# Substitutions in a minibinder against a Vibrio BspA family protein

The target is a BspA family leucine-rich repeat surface protein from Vibrio, possibly a single domain of it.

Target sequence: MNKTKIALSIILLASGTAQASSFVSFVSHQNGSFTPEKTECSNPITREELVLMIKNNEDYSNACTREIWDFSMLFAHKTVNYDITKWDVSQGTNFTLTFLYSTNFNQNLDSWDVSSGKSFLGTFTGTSFNQDISSWDVSNGIDFESMFEESPFNQDIGNWNTSSGKVFDYMFYKASNFDQDLGGWDTTNAERWLGFNDSSPISNANIPIKFK

Starting binder, 64 residues: MTEEQIEKLAIYSKIHNALEELIEIVHFSPVSESLSKEKKKEILDALKYAKLAVIELMLETESK

In silico complex, binder last:
């Protein structure tokens, strides 16, 4: 504790206010020994603070994300170096490109509450993602473009409520292992599905009738 | 938003729309008979990669 306060004082003198605030936030989030399923946190951070933690490779595993609505691009072209499975994403509306080309990303996001999610555009494009997210409530999802493009994803999401979905372009394009039954999807509001399953092993019998 | 942000977003939007049009042309064009299945895939992959990169730039510009 005393060594941390001394180090903080030196950093404040050398680095200016913005970096000092970031370091203080990092120090206050160093308690990684307790990670309940949904942690009540007293110090929510902004998207801008989270982006800075990621850029500086600070331990964001216990980041208090409950007020963040925009999760777009957070790890685009980056490695996820800490466990993010405990993040509160329940206010998240925008997951556009969150892990775009995060090539090794494959954390179990089953516990993520994505029920406020509207955009899933390219969320897992070019990742190694193949975790069971069948429990995800995507009923408010509008944009699914490229969501699993170029990924090994092959989990049963046939029970997803897709009734709000408008854009399904390339959702499984080059999803080289994807072979699940999506025939039960509600595609009433679908407007686009260009290349939905191109270069994917899913059979034509198993895609929504509207997309055939 | 600043004037610089507005100008960037306008340019990126034009590029995005042009890429969407090109993708549709390669996908649905009657002249696609002159392209092999593998050549079409190569062209589509390049255009889609560019489209996703432009979307990333647009989001980055909006967040600043």
């Amino acid at each position: 504790m005393n060594k941390t306060k001394i180090a903080l004082s030196i950093i404040l003198l050398a680095s200016g206010t913005a970096q000092a605030s970031s370091f203080v936030s990092f120090v206050s989030h160093q308690n990684g020994s307790f990670t309940p399923e949904k942690t009540e946190c007293s110090n929510p951070i902004t998207r801008e603070e989270l982006v800075l933690m990621i850029k500086n490779n600070e331990d964001y595993s216990n980041a208090c994300t409950r007020e963040i609505w925009d999760f777009s691009m957070l790890f685009a072209h980056k490695t996820v170096n800490y466990d993010i499975t405990k993040w509160d994403v329940s206010q998240g509306t925008n997951f556009t490109l969150t892990f775009l080309y995060s090539t090794n990303f494959n954390q179990n996001l089953d516990s993520w509450d994505v029920s406020s999610g509207k955009s899933f555009l390219g969320t897992f494009t070019g990742t190694s993602f193949n975790q069971d997210i069948s429990s995800w409530d995507v009923s408010n999802g509008i944009d699914f473009e490229s969501m699993f493009e170029e990924s090994p994803f092959n989990q049963d999401i046939g029970n997803w409520n897709t009734s709000s979905g408008k854009v399904f372009d390339y959702m499984f394009y080059k999803a080289s292992n994807f072979d699940q039954d999506l025939g039960g999807w509600d595609t009433t509001n679908a407007e686009r599905w260009l290349g939905f399953n191109d270069s994917s092993p899913i059979s034509n019998a198993n895609i929504p009738i509207k997309f055939k | 938003m600043t004037e610089e942000q507005i100008e960037k977003l306008a340019i990126y939007s034009k590029i995005h729309n042009a890429l969407e049009e090109l993708i549709e042309i390669v996908h649905f064009s009657p002249v696609s008979e002159s392209l092999s299945k593998e050549k079409k895939k190569e062209i589509l992959d390049a255009l889609k990669y560019a489209k996703l990169a432009v979307i990333e730039l647009m989001l980055e510009t909006e967040s600043k």

All structures and outcomes here were computed rather than measured, and real binding may differ.

## 1. Leu52Ala and Glu60Asp

After Leu52Ala and Glu60Asp, both in helix 2, the binder was predicted to bind about as before, though in a different pose. Leu52 had only grazed the target's Leu97, Leu100, Leu121 and Thr125, whereas Ala52 rested against Met73 and Thr96. The shorter Asp60 lost the contact Glu60 had made with Met73. The starting binder remained the working design.

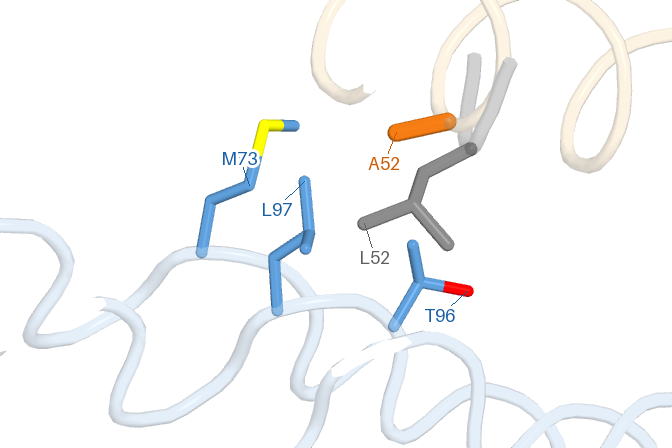
Leu52Ala near the target's Met73, Thr96 and Leu97, with the old binder overlaid on the new pose; the old side chain is gray, the new one orange and target residues blue. Dashes in these pictures mark polar contacts in a single prediction; the description keeps to bonds found in a majority of the models.

## 2. Leu59Ala and Glu60Gln

The Leu59Ala and Glu60Gln variant was expected to bind more weakly than the working design and was dropped. Both original residues, late in helix 2, had lain against the target's Met73, and Leu59 also against Thr96. The variant could not be placed reliably. Alanine may have left that patch uncovered, but the glutamine could also have contributed.

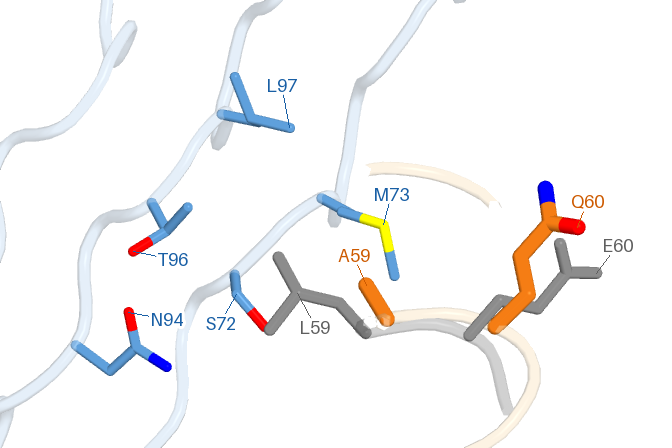
Leu59Ala and Glu60Gln, overlaid on the earlier pose, near the target's Met73, Thr96 and Leu97.

## 3. Ile6Lys and Glu56Val

Taken together, Ile6Lys and Glu56Val left predicted binding about the same, and they were not kept. Position 6, in helix 1, had no lasting target contact with either side chain. In helix 2, Val56 preserved the packing on the target's Met73 but could not form Glu56's hydrogen bond to His77, suggesting that this bond was dispensable here. The binder's Glu20 also came near the similarly charged target Glu145.

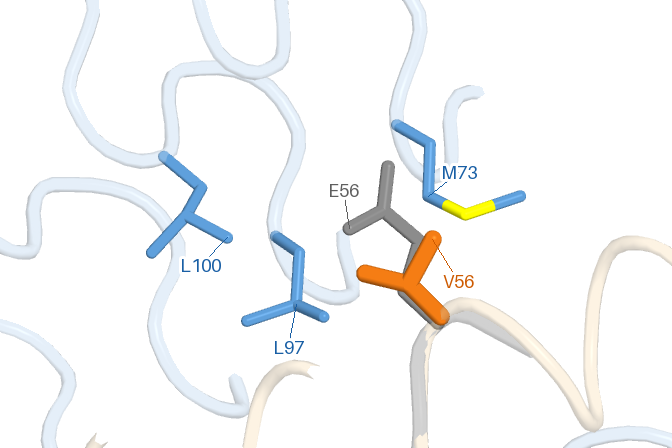
Glu56Val near the target's Met73, Leu97 and Leu100, with the old binder overlaid on the new pose.

## 4. Glu20Asp and Lys51Pro

Glu20Asp with Lys51Pro was computed to disfavor complex formation, and the pair was discarded. Glu20, in helix 1, had only brushed the target's Arg192, while Lys51 had formed a salt bridge with Glu145. No dependable pose emerged. Proline removes the charge and tends to kink a helix, so it was the likelier cause, although it was not tested alone.

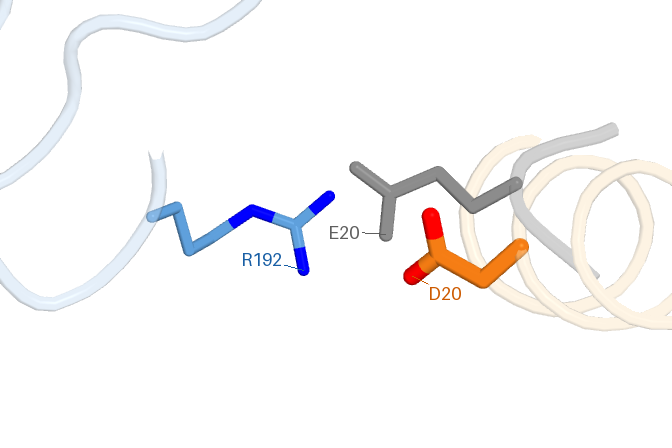
Glu20Asp, overlaid on the earlier pose, near the target's Arg192.

## 5. Leu59Phe

With Leu59Phe, the target was predicted to be held more weakly, so leucine stayed. The contacts with the target's Met73 and Thr96 gave way to an uncertain pose. Since phenylalanine is also hydrophobic, its larger, rigid ring was probably the wrong shape for this site.

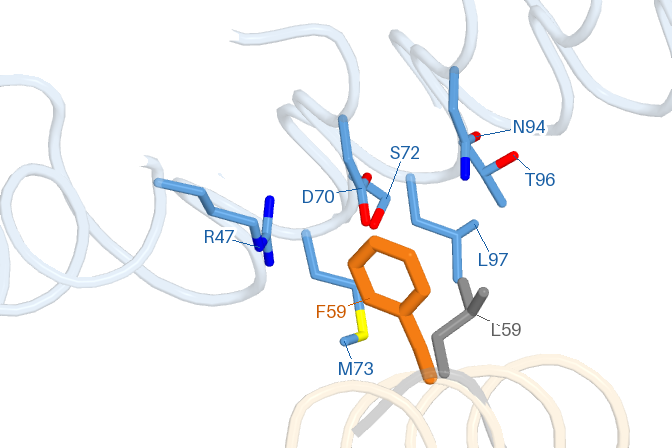
Leu59Phe, overlaid on the earlier pose, near the target's Ser72, Met73, Asn94 and Thr96.

## 6. Lys41Arg and Leu59His

Introduced into the working design, Lys41Arg and Leu59His produced a predicted loss in binding and were set aside. Lys41, early in helix 2, had lain against the target's Lys174, and Leu59 against Met73 and Thr96. The variant's position on the target was unresolved. Every replacement of Leu59 had now fared poorly, pointing to a preference for leucine's shape, though arginine's share was unknown.

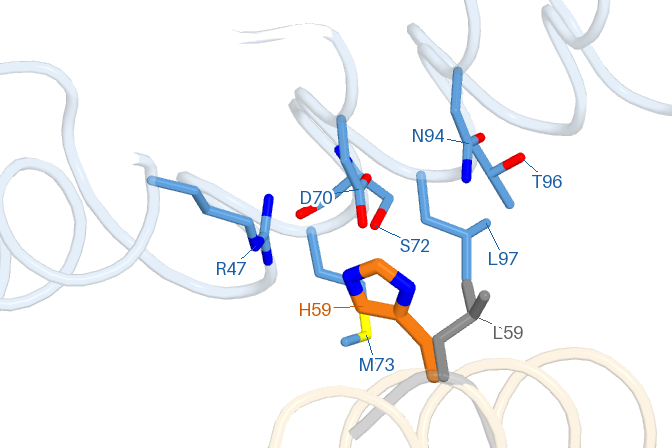
Leu59His, overlaid on the earlier pose, near the target's Ser72, Met73, Asn94 and Thr96.

## 7. Ile55Val

After Ile55Val, the binder was predicted to bind more loosely, and isoleucine was retained. Ile55, in helix 2, had nestled against the target's Leu97 and Leu121, but the variant found no convincing pose. Valine is just one carbon smaller, so this hydrophobic contact appeared to need isoleucine's full reach.

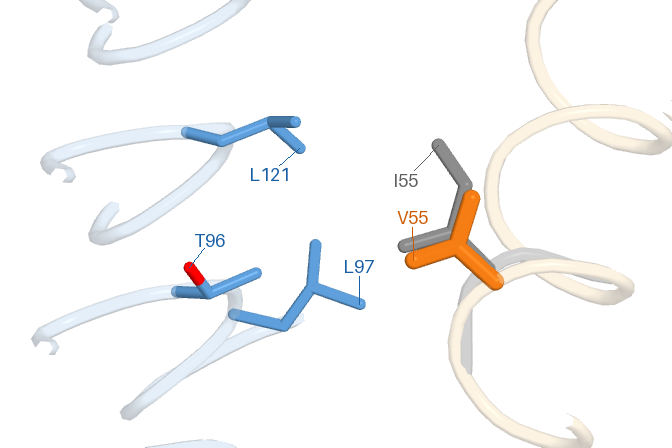
Ile55Val, overlaid on the earlier pose, near the target's Thr96, Leu97 and Leu121.

## 8. Lys48Arg and Leu52Phe

The Lys48Arg and Leu52Phe variant was expected to bind more strongly and became the working design. In the middle of helix 2, Arg48 kept lysine's salt bridge to the target's Glu149, hydrogen bond to Ser146 and packing on Tyr170. It added a salt bridge to Glu145, as a broad guanidinium group can. Where Leu52 had scarcely reached the target, Phe52 settled against Leu97, Leu100, Thr125, Ser146 and Glu149.

The binder's Ile23 and His27 also met the target's Tyr170, while positions 45 and 48 stopped packing on Tyr173 and the binder's Glu20 approached Glu145. Better charge pairing and a better-filled hollow were both plausible causes, and neither was isolated.

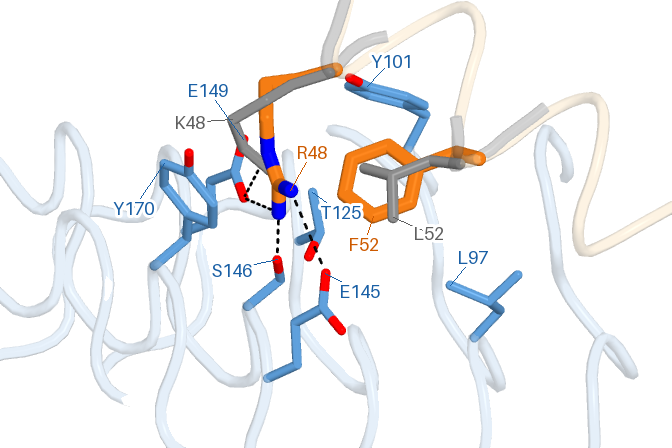
Lys48Arg and Leu52Phe among the target's Leu97, Thr125, Glu145, Ser146, Glu149 and Tyr170.

## 9. Ser29Ala

Taken alone, Ser29Ala made predicted binding much tighter, and it was carried forward. Neither residue at this position, in the loop between the helices, made a persistent target contact. Elsewhere, the binder's Leu44 gained packing on the target's Tyr170 and His27 lost it. These changes did not explain so large an effect, which may have come from how the loop set the helices.

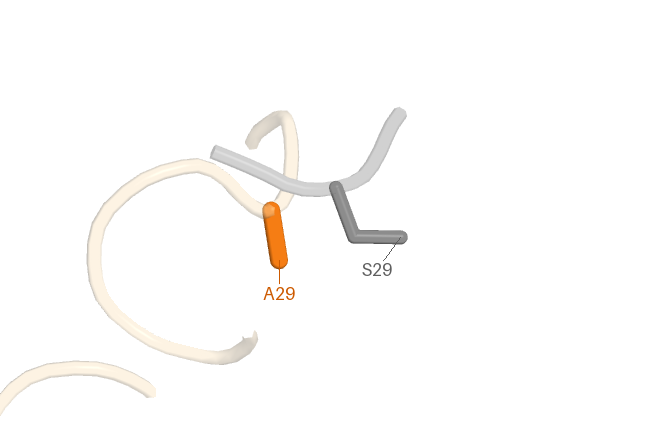
Ser29Ala, with the old binder overlaid on the new pose and no target residue close enough to draw.

## 10. Leu44Ala and Lys51Ser

Leu44Ala with Lys51Ser was predicted to disfavor complex formation strongly, and the variant was rejected. In helix 2, Leu44 had covered the target's Tyr170 and Tyr173, and Lys51 had paired with Glu145. The model could not settle on a pose. The small replacements offered neither the hydrophobic bulk nor the charge, and either loss could have mattered.

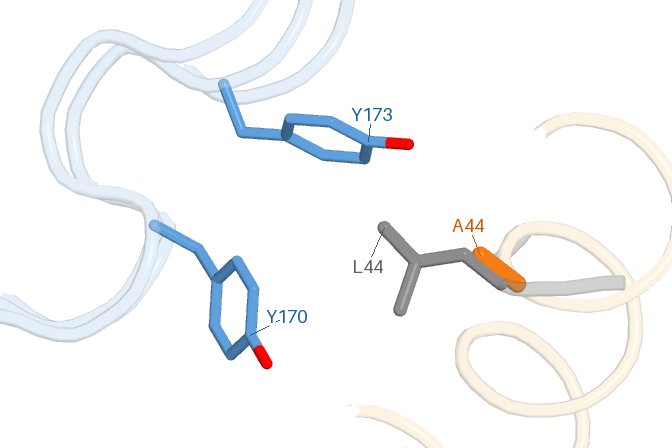
Leu44Ala beside the target's Tyr170 and Tyr173.

## 11. His16Asp and Glu62Thr

With His16Asp and Glu62Thr, the target was predicted to be held about equally tightly, and the working design stood. Position 16, in helix 1, made no regular contact before or after. At the end of helix 2, Thr62 lost the contact Glu62 had made with the target's Leu13. The binder's Glu20 neared the target's Asp169, and the salt bridge from Lys51 to Glu145 disappeared. That this cost nothing evident suggested the bridge was not essential.

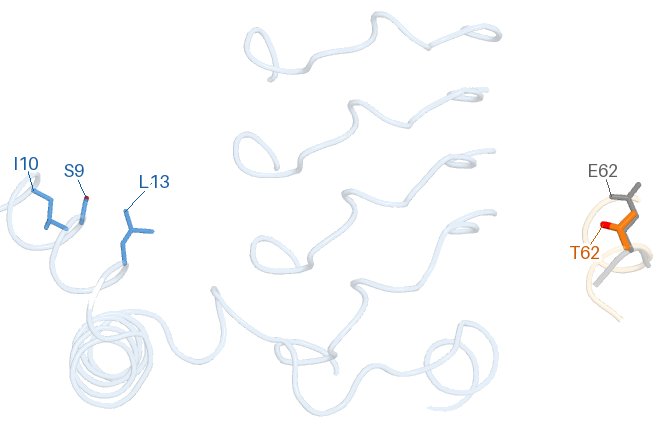
Glu62Thr near the target's Ser9, Ile10 and Leu13.

## 12. Ala53Ser

Introduced into the working design, Ala53Ser produced no net change in predicted binding and was not adopted. Neither side chain at this helix 2 position engaged the target, so the added hydroxyl presumably had little to act on. The binder's Glu20 again lay near the target's Asp169.

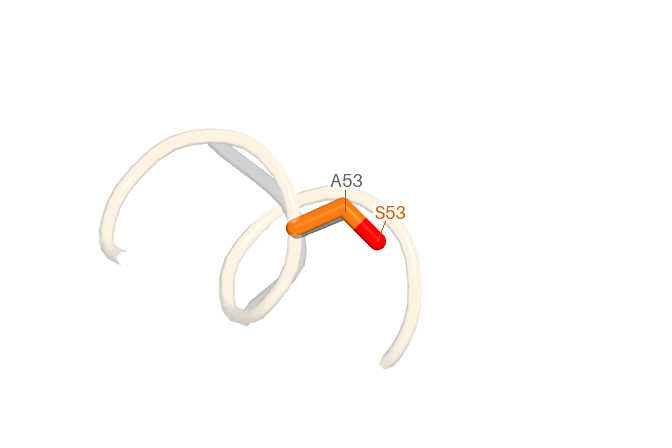
Ala53Ser, with no target residue close enough to draw.

## 13. Arg48Val

After Arg48Val, the binder was expected to bind far more loosely, so arginine stayed. Arg48 had bridged the target's Glu145 and Glu149, hydrogen-bonded to Ser146 and, by this stage, rested on both Tyr170 and Tyr173. Val48 only skimmed Glu149, and the binder's Glu20 once more neared Asp169. The site appeared to need a long, positive side chain, whose stem could cover the rings while its tip reached the acids.

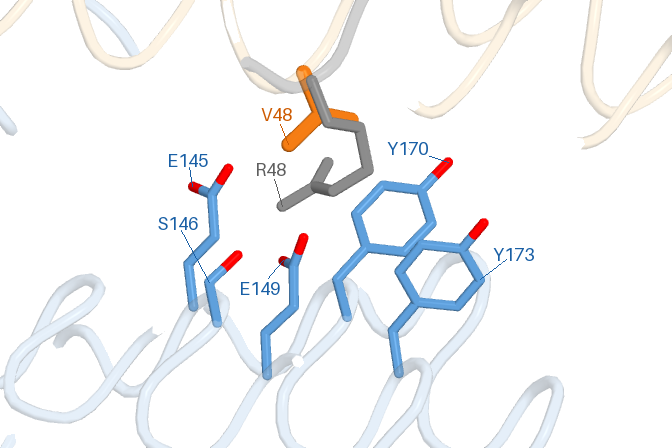
Arg48Val among the target's Glu145, Ser146, Glu149, Tyr170 and Tyr173.

## 14. Lys41Leu and Ile55Glu

The Lys41Leu and Ile55Glu variant was expected to show weaker binding and was dropped. Leu41 leaned on the target's Tyr173 in place of Lys174. Glu55 still touched Leu121, but lost Leu97 and brought a negative charge close to Glu145. A charge on this hydrophobic patch was the more plausible cause, given the sensitivity seen with Ile55Val, though Leu41 could not be ruled out.

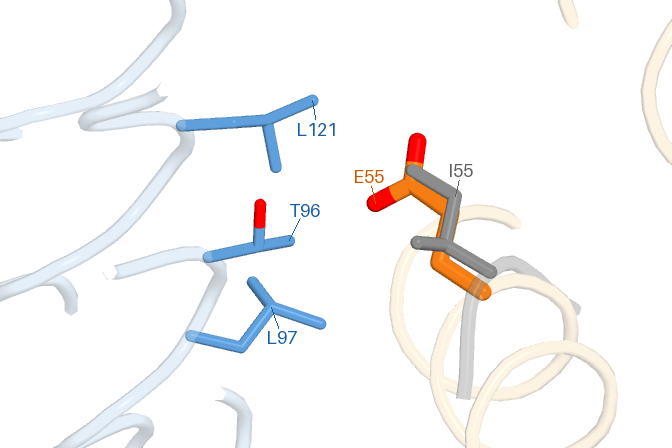
Ile55Glu near the target's Thr96, Leu97 and Leu121.

## 15. Phe52Tyr and Glu56Asp

Taken together, Phe52Tyr and Glu56Asp made modelled binding much weaker, and neither was kept. Phe52 had filled the hollow by the target's Leu97, Leu100 and Thr125, while Glu56 had reached Met73 and His77. The variant had no trustworthy pose. Tyrosine's hydroxyl may have crowded the hollow, or aspartate, a poor helix former, may have unsettled helix 2. Losing the His77 bond alone seemed insufficient, since the Val56 variant had tolerated that.

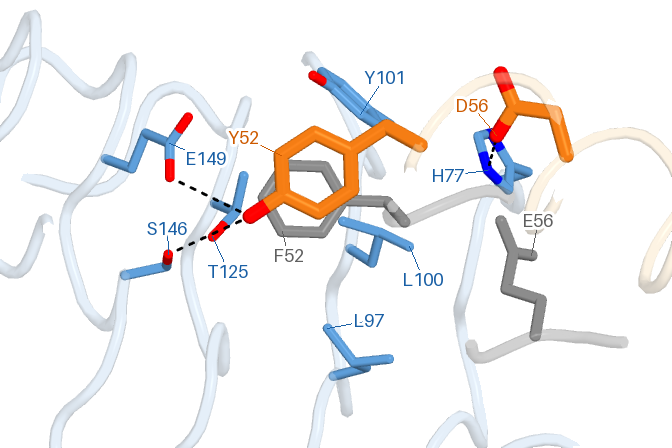
Phe52Tyr and Glu56Asp near the target's His77, Leu97, Leu100, Tyr101 and Thr125.

## 16. Ile23Asn and Glu60Ala

Ile23Asn with Glu60Ala was computed to disfavor complex formation by a wide margin, and the pair was discarded. In helix 1, Asn23 exchanged isoleucine's packing on the target's Tyr170 for a hydrogen bond to it. Ala60 hardly reached Met73, the pose shifted, and the binder's Leu44 also lost Tyr170. Uncovering that ring was the likelier problem, since the Asp60 variant had lost its Met73 contact without evident cost, albeit in another pose.

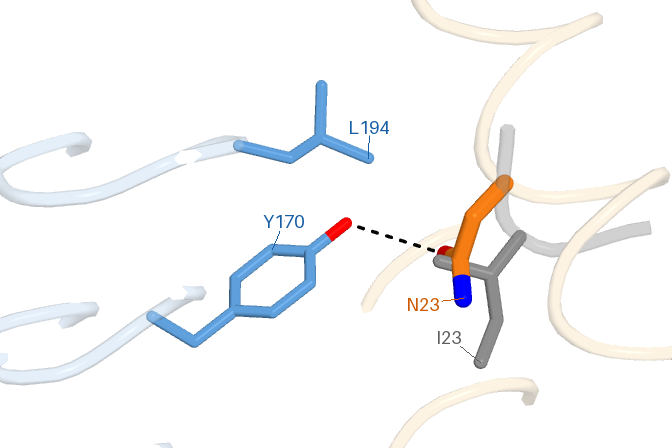
Ile23Asn near the target's Tyr170 and Leu194.

## 17. Lys41Glu

With Lys41Glu, the target was predicted to be held more tightly, and the substitution joined the working design. Lys41 had lain against the target's Lys174, whereas Glu41 hydrogen-bonded to Ser199. The gain probably reflected this bond, relief from neighboring positive charges, or both. No salt bridge from Glu41 to Lys174 appeared.

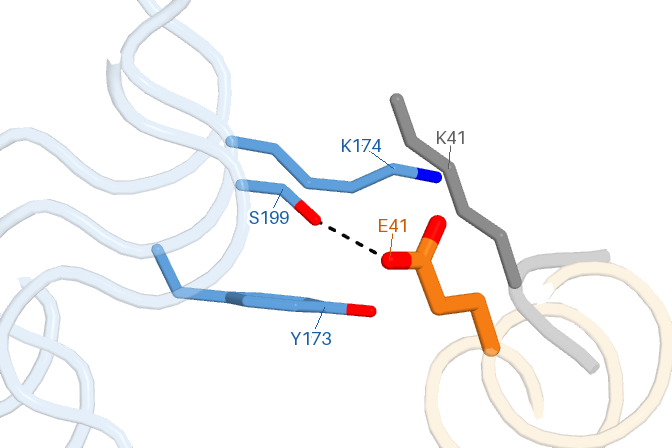
Lys41Glu near the target's Tyr173, Lys174 and Ser199.

## 18. Ile6Lys and Leu44Ile

Introduced into the working design, Ile6Lys and Leu44Ile produced a predicted gain in binding, and both were kept. Lys6 again had no lasting target contact. Ile44 lay against the target's Tyr170 and Tyr173 as leucine had, and the binder's Phe52 gained a contact with Tyr101. Isoleucine's branching may have adjusted how helix 2 sat, but the contacts did not separate its effect from that of Lys6.

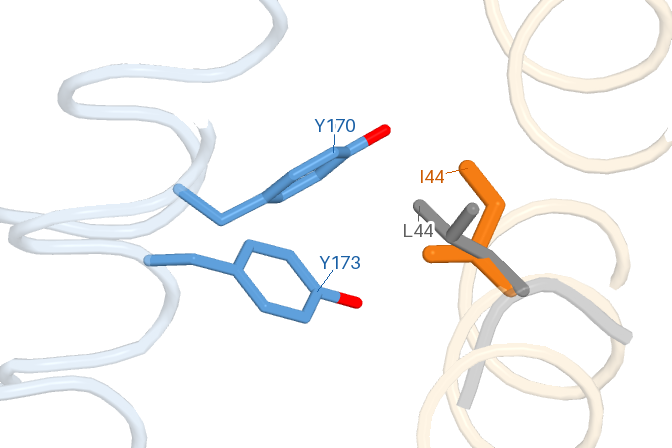
Leu44Ile beside the target's Tyr170 and Tyr173.

## The final design

The last variant was the best overall, with a confidently modelled interface and far stronger predicted binding than the starting binder. It carried Ile6Lys, Ser29Ala, Lys41Glu, Leu44Ile, Lys48Arg and Leu52Phe.

Final sequence: MTEEQKEKLAIYSKIHNALEELIEIVHFAPVSESLSKEKKEEIIDALRYAKFAVIELMLETESK

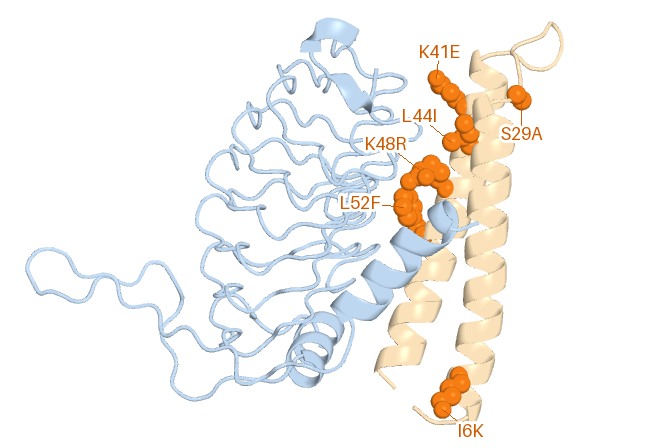
The final complex, with the target pale blue, the binder pale orange and side chains that differ from the start as orange spheres.

## What the target wants from a binder

The predictions favored an interface carried mainly by helix 2, lying across the target's loops. Its center was a long, positive residue at 48, with arginine reaching the target's Glu145, Ser146 and Glu149. Beside it they favored closely fitted hydrophobic side chains: Phe52 by the target's Leu97, Leu100 and Tyr101, Ile55 on Leu97 and Leu121, and Leu59 on Met73 and Thr96. The target's Tyr170 was best covered by aliphatic residues, namely the binder's Ile23 and Ile44, the latter also reaching Tyr173.

Toward the edge, the predictions preferred glutamate to lysine at 41, near the target's Lys174 and Ser199. Alanine in the loop at 29 brought a large predicted gain without a direct contact. Variants changing 16, 53 and 62 made little difference.

The clearest things to avoid, on these predictions, were valine at 48 or 55 and phenylalanine at 59. Evidence from paired substitutions also argued, less firmly, against alanine or histidine at 59, asparagine at 23, alanine at 44, proline at 51, tyrosine at 52 and glutamate at 55.